The target is a DNA-binding response regulator from the Bacteroidota/Chlorobiota group of bacteria. Its site is a broad surface of helices, loops and strands, rich in aromatic and aliphatic side chains.

Target sequence: MNILIIEDEDSAATQLTAMVAVHFEQVDFAPVIDNVEDARDFLAARPAIDLIFLDINLSDGLSFSIFKDMVIDTPIIFTTAYDQYAIQAFELNSIDYLLKPIRSEKLTQAIDKFKRLDSRQQMLPDLQSIEKVRMLINAAGTYKRNFLVPYKDKLIPLGVADIAWFELQHTLVRGMTHDKASYFMEEKSLEELGAILDPWEFYRANRQFLVSRKAIKEVQHYFNGRLYVHVLPAPPEKILISKAKAGHFKAWMRSR

The binder is a 63-residue miniprotein that meets this surface with two helices.

Starting sequence: SDMERLVSNEMLLRHLKYLLAKLQEKERRAGGATKASREMVILAQIEIAVTENYIRILERRLA

The two are predicted to dock like this:
Amino acid sequence: MNILIIEDEDSAATQLTAMVAVHFEQVDFAPVIDNVEDARDFLAARPAIDLIFLDINLSDGLSFSIFKDMVIDTPIIFTTAYDQYAIQAFELNSIDYLLKPIRSEKLTQAIDKFKRLDSRQQMLPDLQSIEKVRMLINAAGTYKRNFLVPYKDKLIPLGVADIAWFELQHTLVRGMTHDKASYFMEEKSLEELGAILDPWEFYRANRQFLVSRKAIKEVQHYFNGRLYVHVLPAPPEKILISKAKAGHFKAWMRSR
Amino acid sequence: SDMERLVSNEMLLRHLKYLLAKLQEKERRAGGATKASREMVILAQIEIAVTENYIRILERRLA
């Protein structure tokens, strides 16, 4: 296990090194780096580092500026002297921060999380990342959940959960509900809808159809290696998946 | 399977791009007049930088 500590205060770096060392049977510490410029130069050489502890504020600036110059594949645990209240108030926080002075319990939790994620990256690295990002999106008010669609002289509230599929009819987009009601959408393309809807819930079957997972009843082999997707309510045309996309569609159907 | 991993990575990339847009909105709405609001701007900037880094990693995997 090769660990890098980026910290500009010697006593803090020494204390963190000692605290971290107890969590690993074999650990090598790179020389402590105390500024952004040296951190950037060291990481640009693509060293064999397994975990980075990174202080937000260093003597020559904000340490996350290193991301502007390079892609960093190595797991990072941020450390900070920032107010715990400010971190909690941020709400869209995908990062777990270690508050200084670092408490042993919090360090143990962060290292245990790193060990679980590192093991899962060898087997199933994507699953926790997807769930975490979806949870953060949901906390923020999430993907589109409701439309307000015009119908005659009224405006009809239309829940995304009630929509079975969307169809492109010439230049208009039509939404079909599970209970067979049909509405013309204000969105002008299936691309526009795909950008604001959960990609797990809706699949772009072809140029003409965007289908809800819940609407799919069965999938049938069709001519020329295509797939015929049977949905309810039935659309006016067969929903066909091209030969080129058939594998991708079946993998989407199996995803969780 | 390799195809299932591809689809999962593509969905994660779309989720990350959506999250990035939300983080950028939060950065724009955060003030800077108080110490607390300046820290919130910096926290948003960190999350943006990290999210962009993950997007770049995932784009390399899907290339």
């Amino acid at each position: 296990m090769n660990i890098l500590i980026i910290e500009d205060e010697d006593s803090a770096a020494t204390q963190l090194t000692a605290m971290v060392a107890v969590h690993f049977e074999q650990v090598d510490f790179a020389p402590v780096i105390d500024n952004v410029e040296d951190a950037r130069d060291f990481l640009a050489a693509r060293p064999a580092i397994d975990l980075i502890f990174l202080d937000i504020n260093l003597s020559d600036g904000l340490s996350f500026s290193i991301f502007k110059d390079m892609v960093i594949d190595t797991p990072i645990i941020f450390t900070t002297a920032y107010d715990q209240y400010a971190i909690q108030a941020f709400e869209l926080n995908s990062i777990d921060y270690l508050l200084k002075p670092i408490r042993s319990e919090k360090l143990t939790q962060a290292i245990d999380k790193f060990k679980r994620l590192d093991s899962r990256q060898q087997m199933l690295p994507d699953l926790q990342s997807i769930e975490k990002v979806r949870m953060l999106i949901n906390a923020a008010g999430t993907y589109k959940r409701n439309f307000l669609v015009p119908y005659k002289d009224k405006l009809i509230p239309l829940g995304v959960a009630d929509i079975a599929w969307f169809e492109l009819q010439h230049t208009l987009v039509r939404g079909m509900t599970h209970d067979k009601a049909s509405y013309f959408m204000e969105e002008k393309s299936l691309e526009e809808l795909g950008a604001i809807l959960d990609p797990w819930e809706f699949y772009r079957a072809n140029r003409q159809f965007l289908v809800s997972r819940k609407a799919i009843k069965e999938v049938q082999h069709y001519f020329n290696g295509r797939l015929y997707v049977h949905v309810l309510p039935a659309p006016p045309e067969k929903i066909l998946i091209s030969k080129a996309k058939a594998g991708h569609f079946k993998a989407w159907m199996r995803s969780r | 399977s390799d195809m299932e991993r591809l689809v999962s990575n593509e969905m994660l990339l779309r989720h990350l791009k959506y999250l990035l847009a939300k983080l950028q909105e939060k950065e724009r709405r955060a003030g800077g007049a108080t110490k607390a609001s300046r820290e919130m701007v910096i926290l948003a900037q960190i999350e943006i930088a990290v999210t962009e880094n993950y997007i770049r990693i995932l784009e390399r995997r899907l290339a």

All structures and binding outcomes here are computational estimates, not measurements. Each mutant is made by editing the baseline, the best binder so far.

## Mutant 1: L43M

Binder Leu43, in helix 2, rests against target Tyr82, Ile87, Phe90 and Tyr97. Relative to the baseline, L43M weakens the predicted association and is dropped. Methionine misses target Tyr97, suggesting that branched leucine fills this aromatic pocket better.

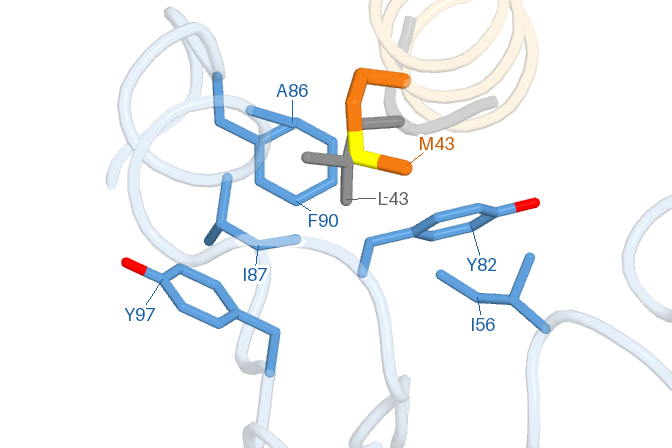
L43M, with the old side chain gray, the new one orange, and target residues including Tyr82, Phe90 and Tyr97 blue. These views use one predicted model apiece and draw its polar contacts as dashes; only those that persist from model to model count as bonds in the text.

## Mutant 2: Y18F, A36Q, E39D

In helix 1, Tyr18 touches target Ile137, Thr142 and Tyr143; in helix 2, Ala36 has no steady partner and Glu39 meets target Tyr82. With these edits, modelled binding appears enhanced, and this mutant becomes the baseline. Phe18 keeps the packing but loses a hydrogen bond to target Thr142, Gln36 stays free, and Asp39 bonds to the target's Asp83 backbone. This comparison alone credits no single edit.

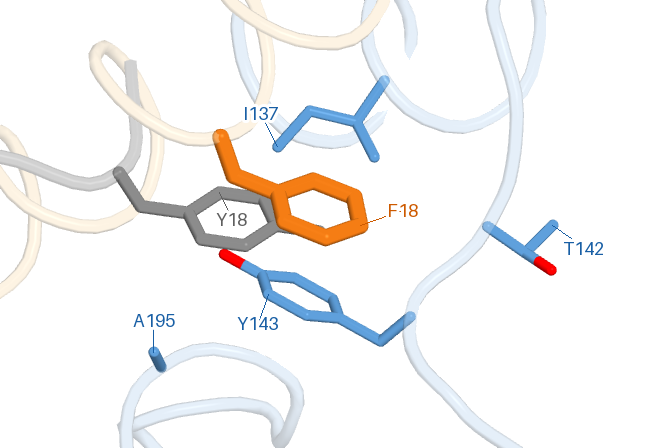
Y18F beside target Ile137, Thr142 and Tyr143.

## Mutant 3: F18Y, A49L, V50S

Binder Phe18 lies against target Tyr143, while on helix 2 Ala49 touches target Phe64 and Phe67, and Val50 target Phe67, Phe78 and Ile95. Predicted affinity goes down sharply, so the baseline stands. Tyr18 regains its hydrogen bond and Leu49 adds target Lys68, but Ser50 loses both phenylalanines. A hydroxyl in this oily patch is a plausible cause.

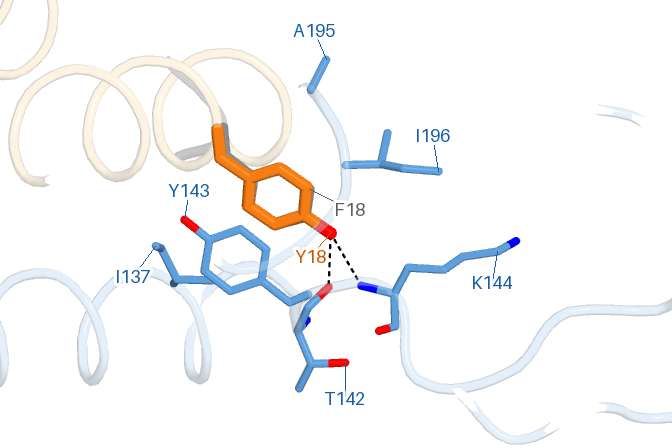
F18Y beside target Ile137, Thr142 and Tyr143.

## Mutant 4: V7E, M11R, Q45L

Binder Val7 touches target His248, Ala251 and Trp252, Met11 meets target Pro199 and Trp200, and Gln45 meets target Phe64. The edits scarcely alter the predicted association and are not kept. Glu7 disengages, Arg11 moves to target Ile130, and Leu45 keeps the same partner. These helix 1 contacts may be dispensable, or Leu45 may offset their loss.

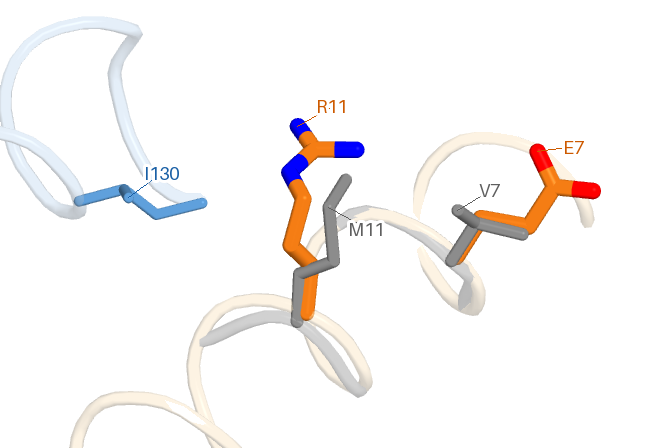
M11R and V7E with target Ile130, the old binder overlaid on the new pose.

## Mutant 5: N53E

Binder Asn53, in helix 2, touches target Phe67 and Ile72, hydrogen-bonding to the latter's backbone. With N53E, computed binding appears greatly diminished, and the baseline stays. The mutant cannot be placed reliably. One possible reason is that glutamate, longer and charged, cannot donate a hydrogen bond as asparagine can.

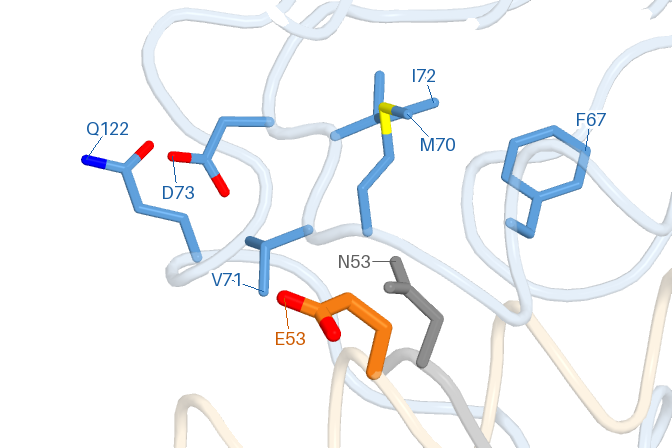
N53E near target Phe67, Ile72 and Asp73.

## Mutant 6: D39E

Binder Asp39 touches target Tyr82 and bonds to the target's Asp83 backbone. Predicted affinity for D39E goes up, making it the baseline. Glutamate keeps both contacts, perhaps reaching them with less strain. The gain in mutant 2 therefore probably comes from Y18F, A36Q or both.

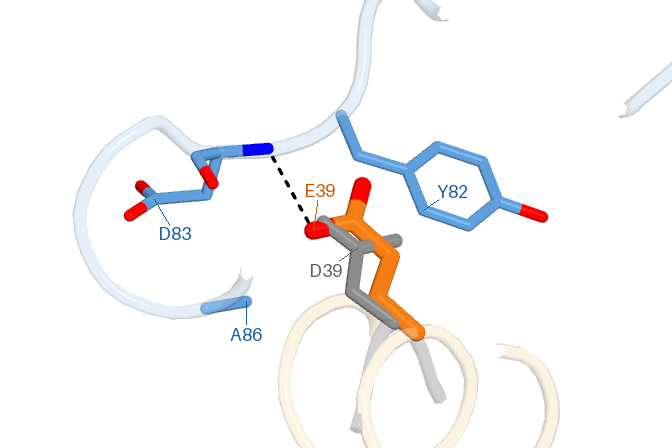
D39E beside target Tyr82, Asp83 and Ala86.

## Mutant 7: S8M

Binder Ser8, in helix 1, touches target Pro125. S8M leaves the predicted association about the same and is not retained. Methionine also reaches target Ile130 and Trp200, so extra contacts need not improve a design.

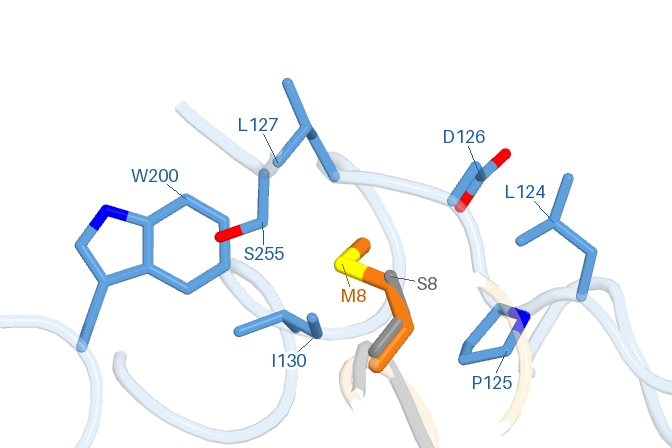
S8M among target Pro125, Ile130 and Trp200.

## Mutant 8: R5K, A44L, A49N

Binder Arg5 touches target Arg120 and Leu124, bonding to the former's backbone. Ala44 meets target Phe90, and Ala49 target Phe64 and Phe67. Modelled binding appears much diminished, and the edits are dropped. Lys5 loses target Arg120, while Leu44 and Asn49 keep their partners. The lost bond, or crowding where the alanines were, could be responsible.

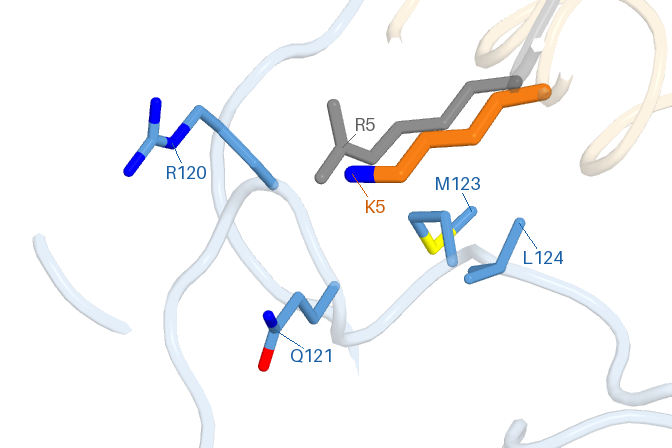
R5K near target Arg120 and Leu124.

## Mutant 9: E47D

Binder Glu47, midway along helix 2, lies against target Phe90, Leu92 and Ile95 and hydrogen-bonds to target Tyr97. Predicted affinity falls steeply, leaving the baseline unchanged. The shorter aspartate bonds to target Ser94 instead and loses target Leu92, apparently a poor exchange in this background.

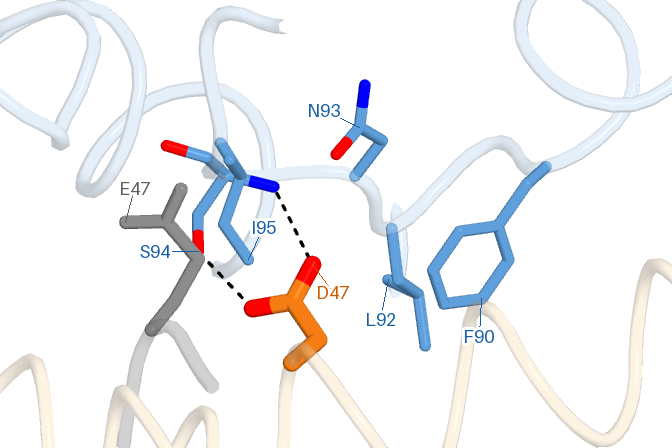
E47D with target Phe90, Ser94 and Ile95, the old binder overlaid on the new pose.

## Mutant 10: V7F, H15I, I46M

Binder Val7 touches target Trp252, His15 hydrogen-bonds to target Tyr143, and Ile46 sits among target Ile56, Phe64, Phe78 and Tyr97. The edits greatly weaken the predicted association and are discarded. Phe7 adds target Ser255, Ile15 loses target Tyr143 and Pro199, and Met46 trades target Tyr97 for Ile95. Losing either tyrosine may matter.

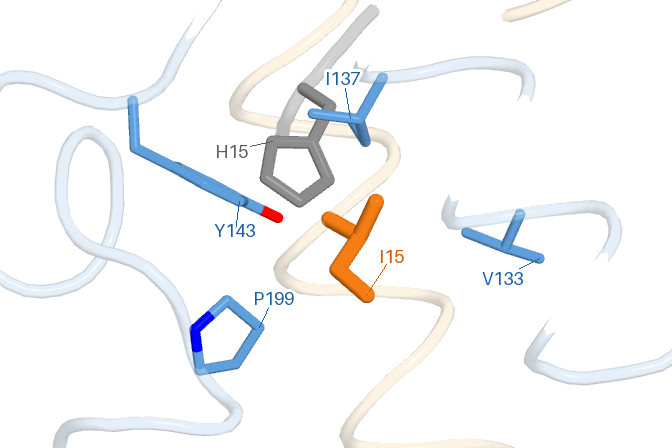
H15I with target Val133, Ile137 and Tyr143, the old binder overlaid on the new pose.

## Mutant 11: E39Y, E47I, N53Y

Binder Glu39, Glu47 and Asn53 hydrogen-bond to target Asp83, Tyr97 and Ile72, respectively. With all three replaced, computed binding appears severely diminished, and the baseline holds. No trustworthy structure emerges, so blaming the removal of these polar anchors remains an inference.

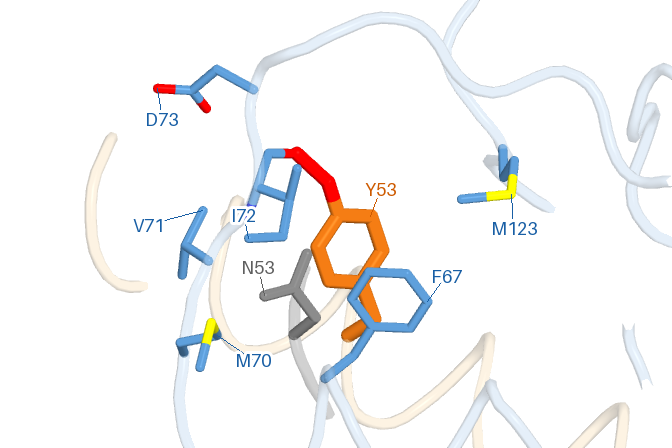
N53Y near target Phe67, Val71 and Ile72.

## Mutant 12: R14I, E39S, N53D

Binder Arg14, Glu39 and Asn53 bond to the target backbone at Gly194, Asp83 and Ile72, respectively. Predicted affinity drops far below the baseline, and no edit is kept. The binder's placement is again uncertain. As in mutant 5, an acid replaces the amide of Asn53, which might alone explain the loss.

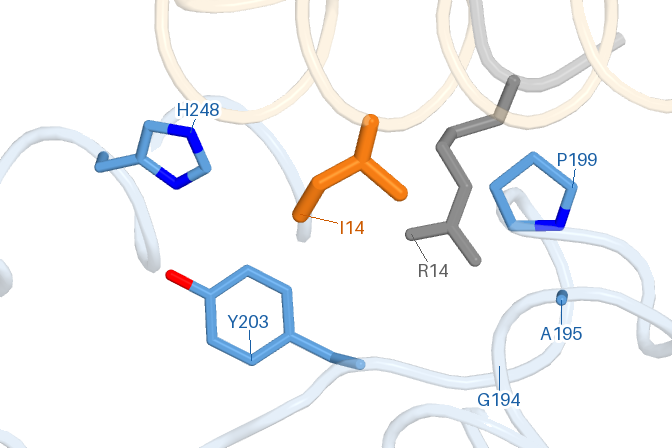
R14I with target Gly194 and Pro199, the mutant overlaid on the earlier design's pose.

## Mutant 13: M40Y, E47F, R61S

Binder Met40 touches target Ala86 and Phe90, Glu47 bonds to target Tyr97, and Arg61 grazes target Arg120. The edits markedly weaken the modelled association and are dropped. Tyr40 keeps its partners and Ser61 has none. Phe47 touches target Tyr97 without a hydrogen bond, and binder Ile46 loses that ring, suggesting that bulk substitutes poorly for the acid.

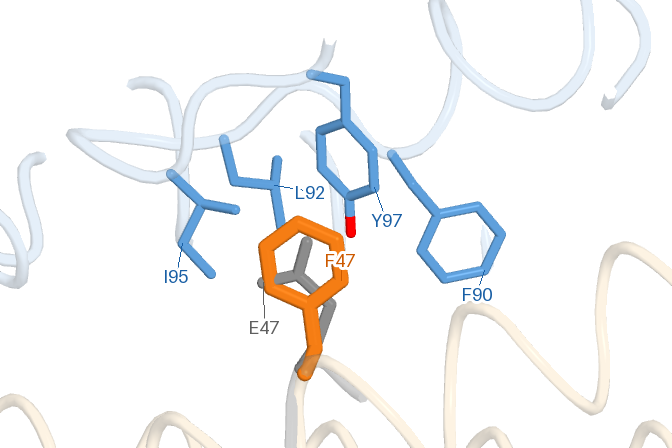
E47F among target Phe90, Leu92, Ile95 and Tyr97.

## Mutant 14: S8E, L43W, E47M

Binder Ser8 touches target Pro125, while Leu43 and Glu47 both engage target Phe90 and Tyr97. Predicted binding appears greatly reduced, so the baseline remains. Glu8 shifts to target Leu127, Trp43 gains target Ile56 but loses both tyrosines, and Met47 retains only target Ile95. Tryptophan may be too large, compounding the lost hydrogen bond at position 47.

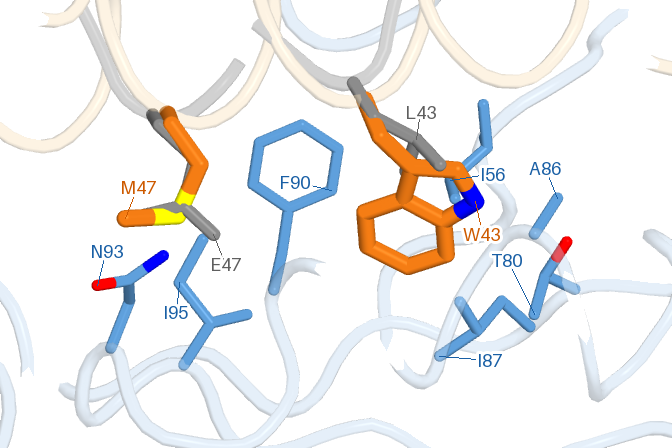
L43W and E47M with target Ile56, Phe90 and Ile95.

## Mutant 15: E4D, K26Q, E47D

In helix 1, Glu4 brushes target Ala251 and Lys26 has no steady partner; binder Glu47 bonds to target Tyr97. Predicted affinity goes up, giving a new baseline. Asp4 forms a salt bridge with target Arg254, Gln26 bonds to the target's Ala140 backbone, and Asp47 this time keeps the tyrosine bond. Since E47D alone fares badly, one or both companions probably compensate, perhaps by seating the binder so that the shorter acid can reach.

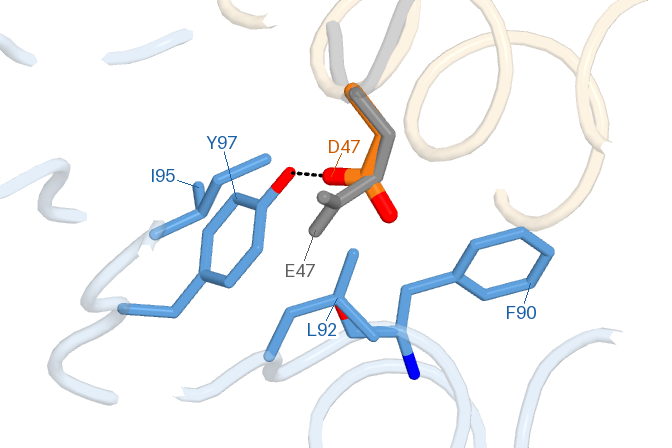
E47D among target Phe90, Ile95 and Tyr97.

## Mutant 16: L58V

Binder Leu58, late in helix 2, rests on target Met123. L58V greatly weakens the predicted association and is dropped. Valine makes no steady contact, and binder Arg5 loses target Arg120. Leucine's reach probably helps secure this stretch of the target.

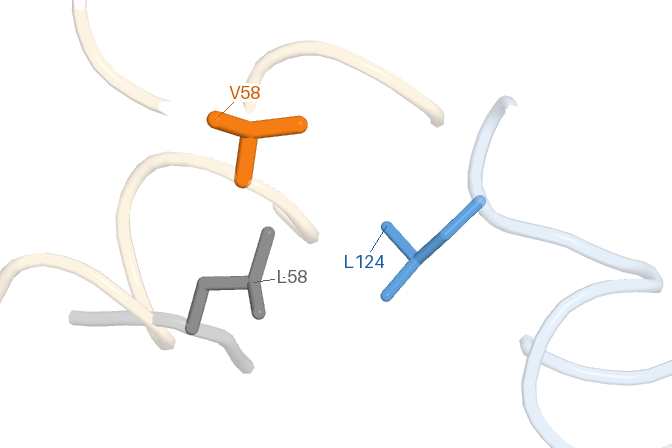
L58V with target Leu124, the old binder overlaid on the new pose.

## Mutant 17: D2A

Binder Asp2, at the start of helix 1, only skims target Arg120. With D2A, modelled binding appears much diminished, and the baseline stays. Ala2 has no steady partner, and binder Arg5 again loses target Arg120. The acid may ease repulsion between the two arginines or stabilize the helix's amino end.

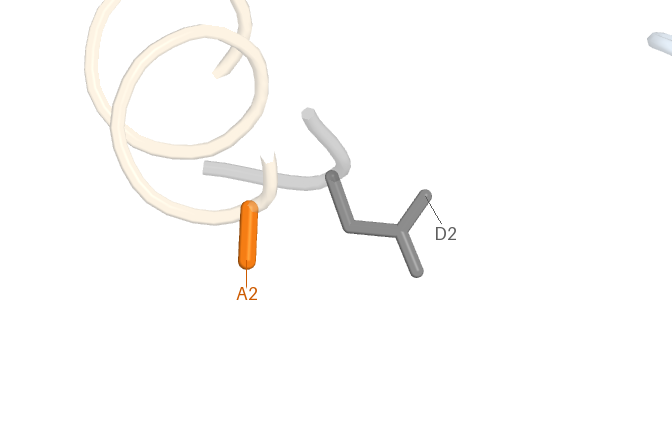
D2A, the old binder overlaid on the new pose, with no target residue near enough to draw.

## Mutant 18: R5K

Binder Arg5 touches target Leu124 and bonds to the backbone of target Arg120 despite their like charges. Predicted affinity for R5K goes down sharply, and arginine is retained. Lysine disengages, and binder Ser8 and Asn9 lose target Pro125. Because charge is conserved, arginine's reach and hydrogen-bonding geometry probably matter, and R5K may also account for much of the loss in mutant 8.

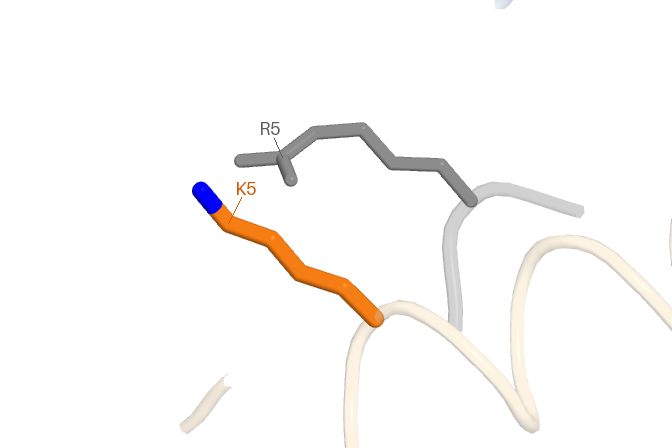
R5K, the old binder overlaid on the new pose, with no target residue near enough to draw.

## What the target wants

The best design is mutant 15, which carries E4D, Y18F, K26Q, A36Q and E47D. Its interface is confidently modelled, and its predicted binding is far better than that of the starting design.

Final sequence: SDMDRLVSNEMLLRHLKFLLAKLQEQERRAGGATKQSREMVILAQIDIAVTENYIRILERRLA

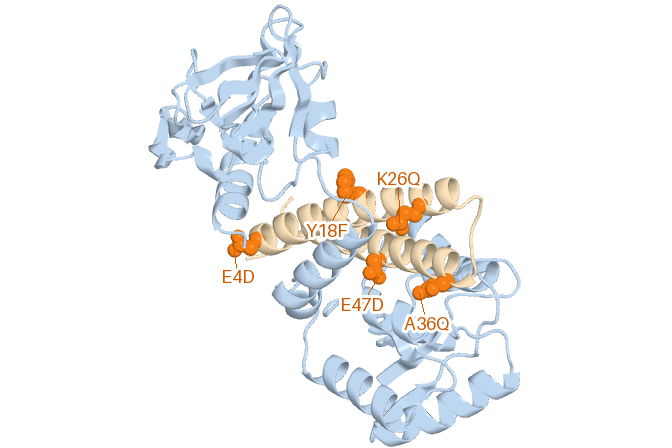
The final complex, target pale blue and binder pale orange, with side chains that differ from the start as orange spheres.

The predictions favor a hydrophobic face on helix 2 against the target's aromatic residues: leucine at 43 and, on evidence from combined edits, Ile46, Val50 and small residues at 44 and 49. Leu58 extends that face to target Met123. They also favor specific hydrogen-bonding groups: Glu39 for the target's Asp83 backbone, Asn53 for its Ile72 backbone, and an acid at 47 that reaches its Tyr97. Aspartate serves there only in the design that also has Asp4 and Gln26.

On helix 1, the predictions favor Asp2 and Arg5 together near target Arg120, and probably His15 and Phe18 against target Tyr143. Positions 7, 8 and 11 seem more tolerant. The changes to avoid are replacing Asn53, removing the acid at 47, adding bulk or polarity to the hydrophobic face, and seemingly conservative swaps such as R5K, L43M and L58V.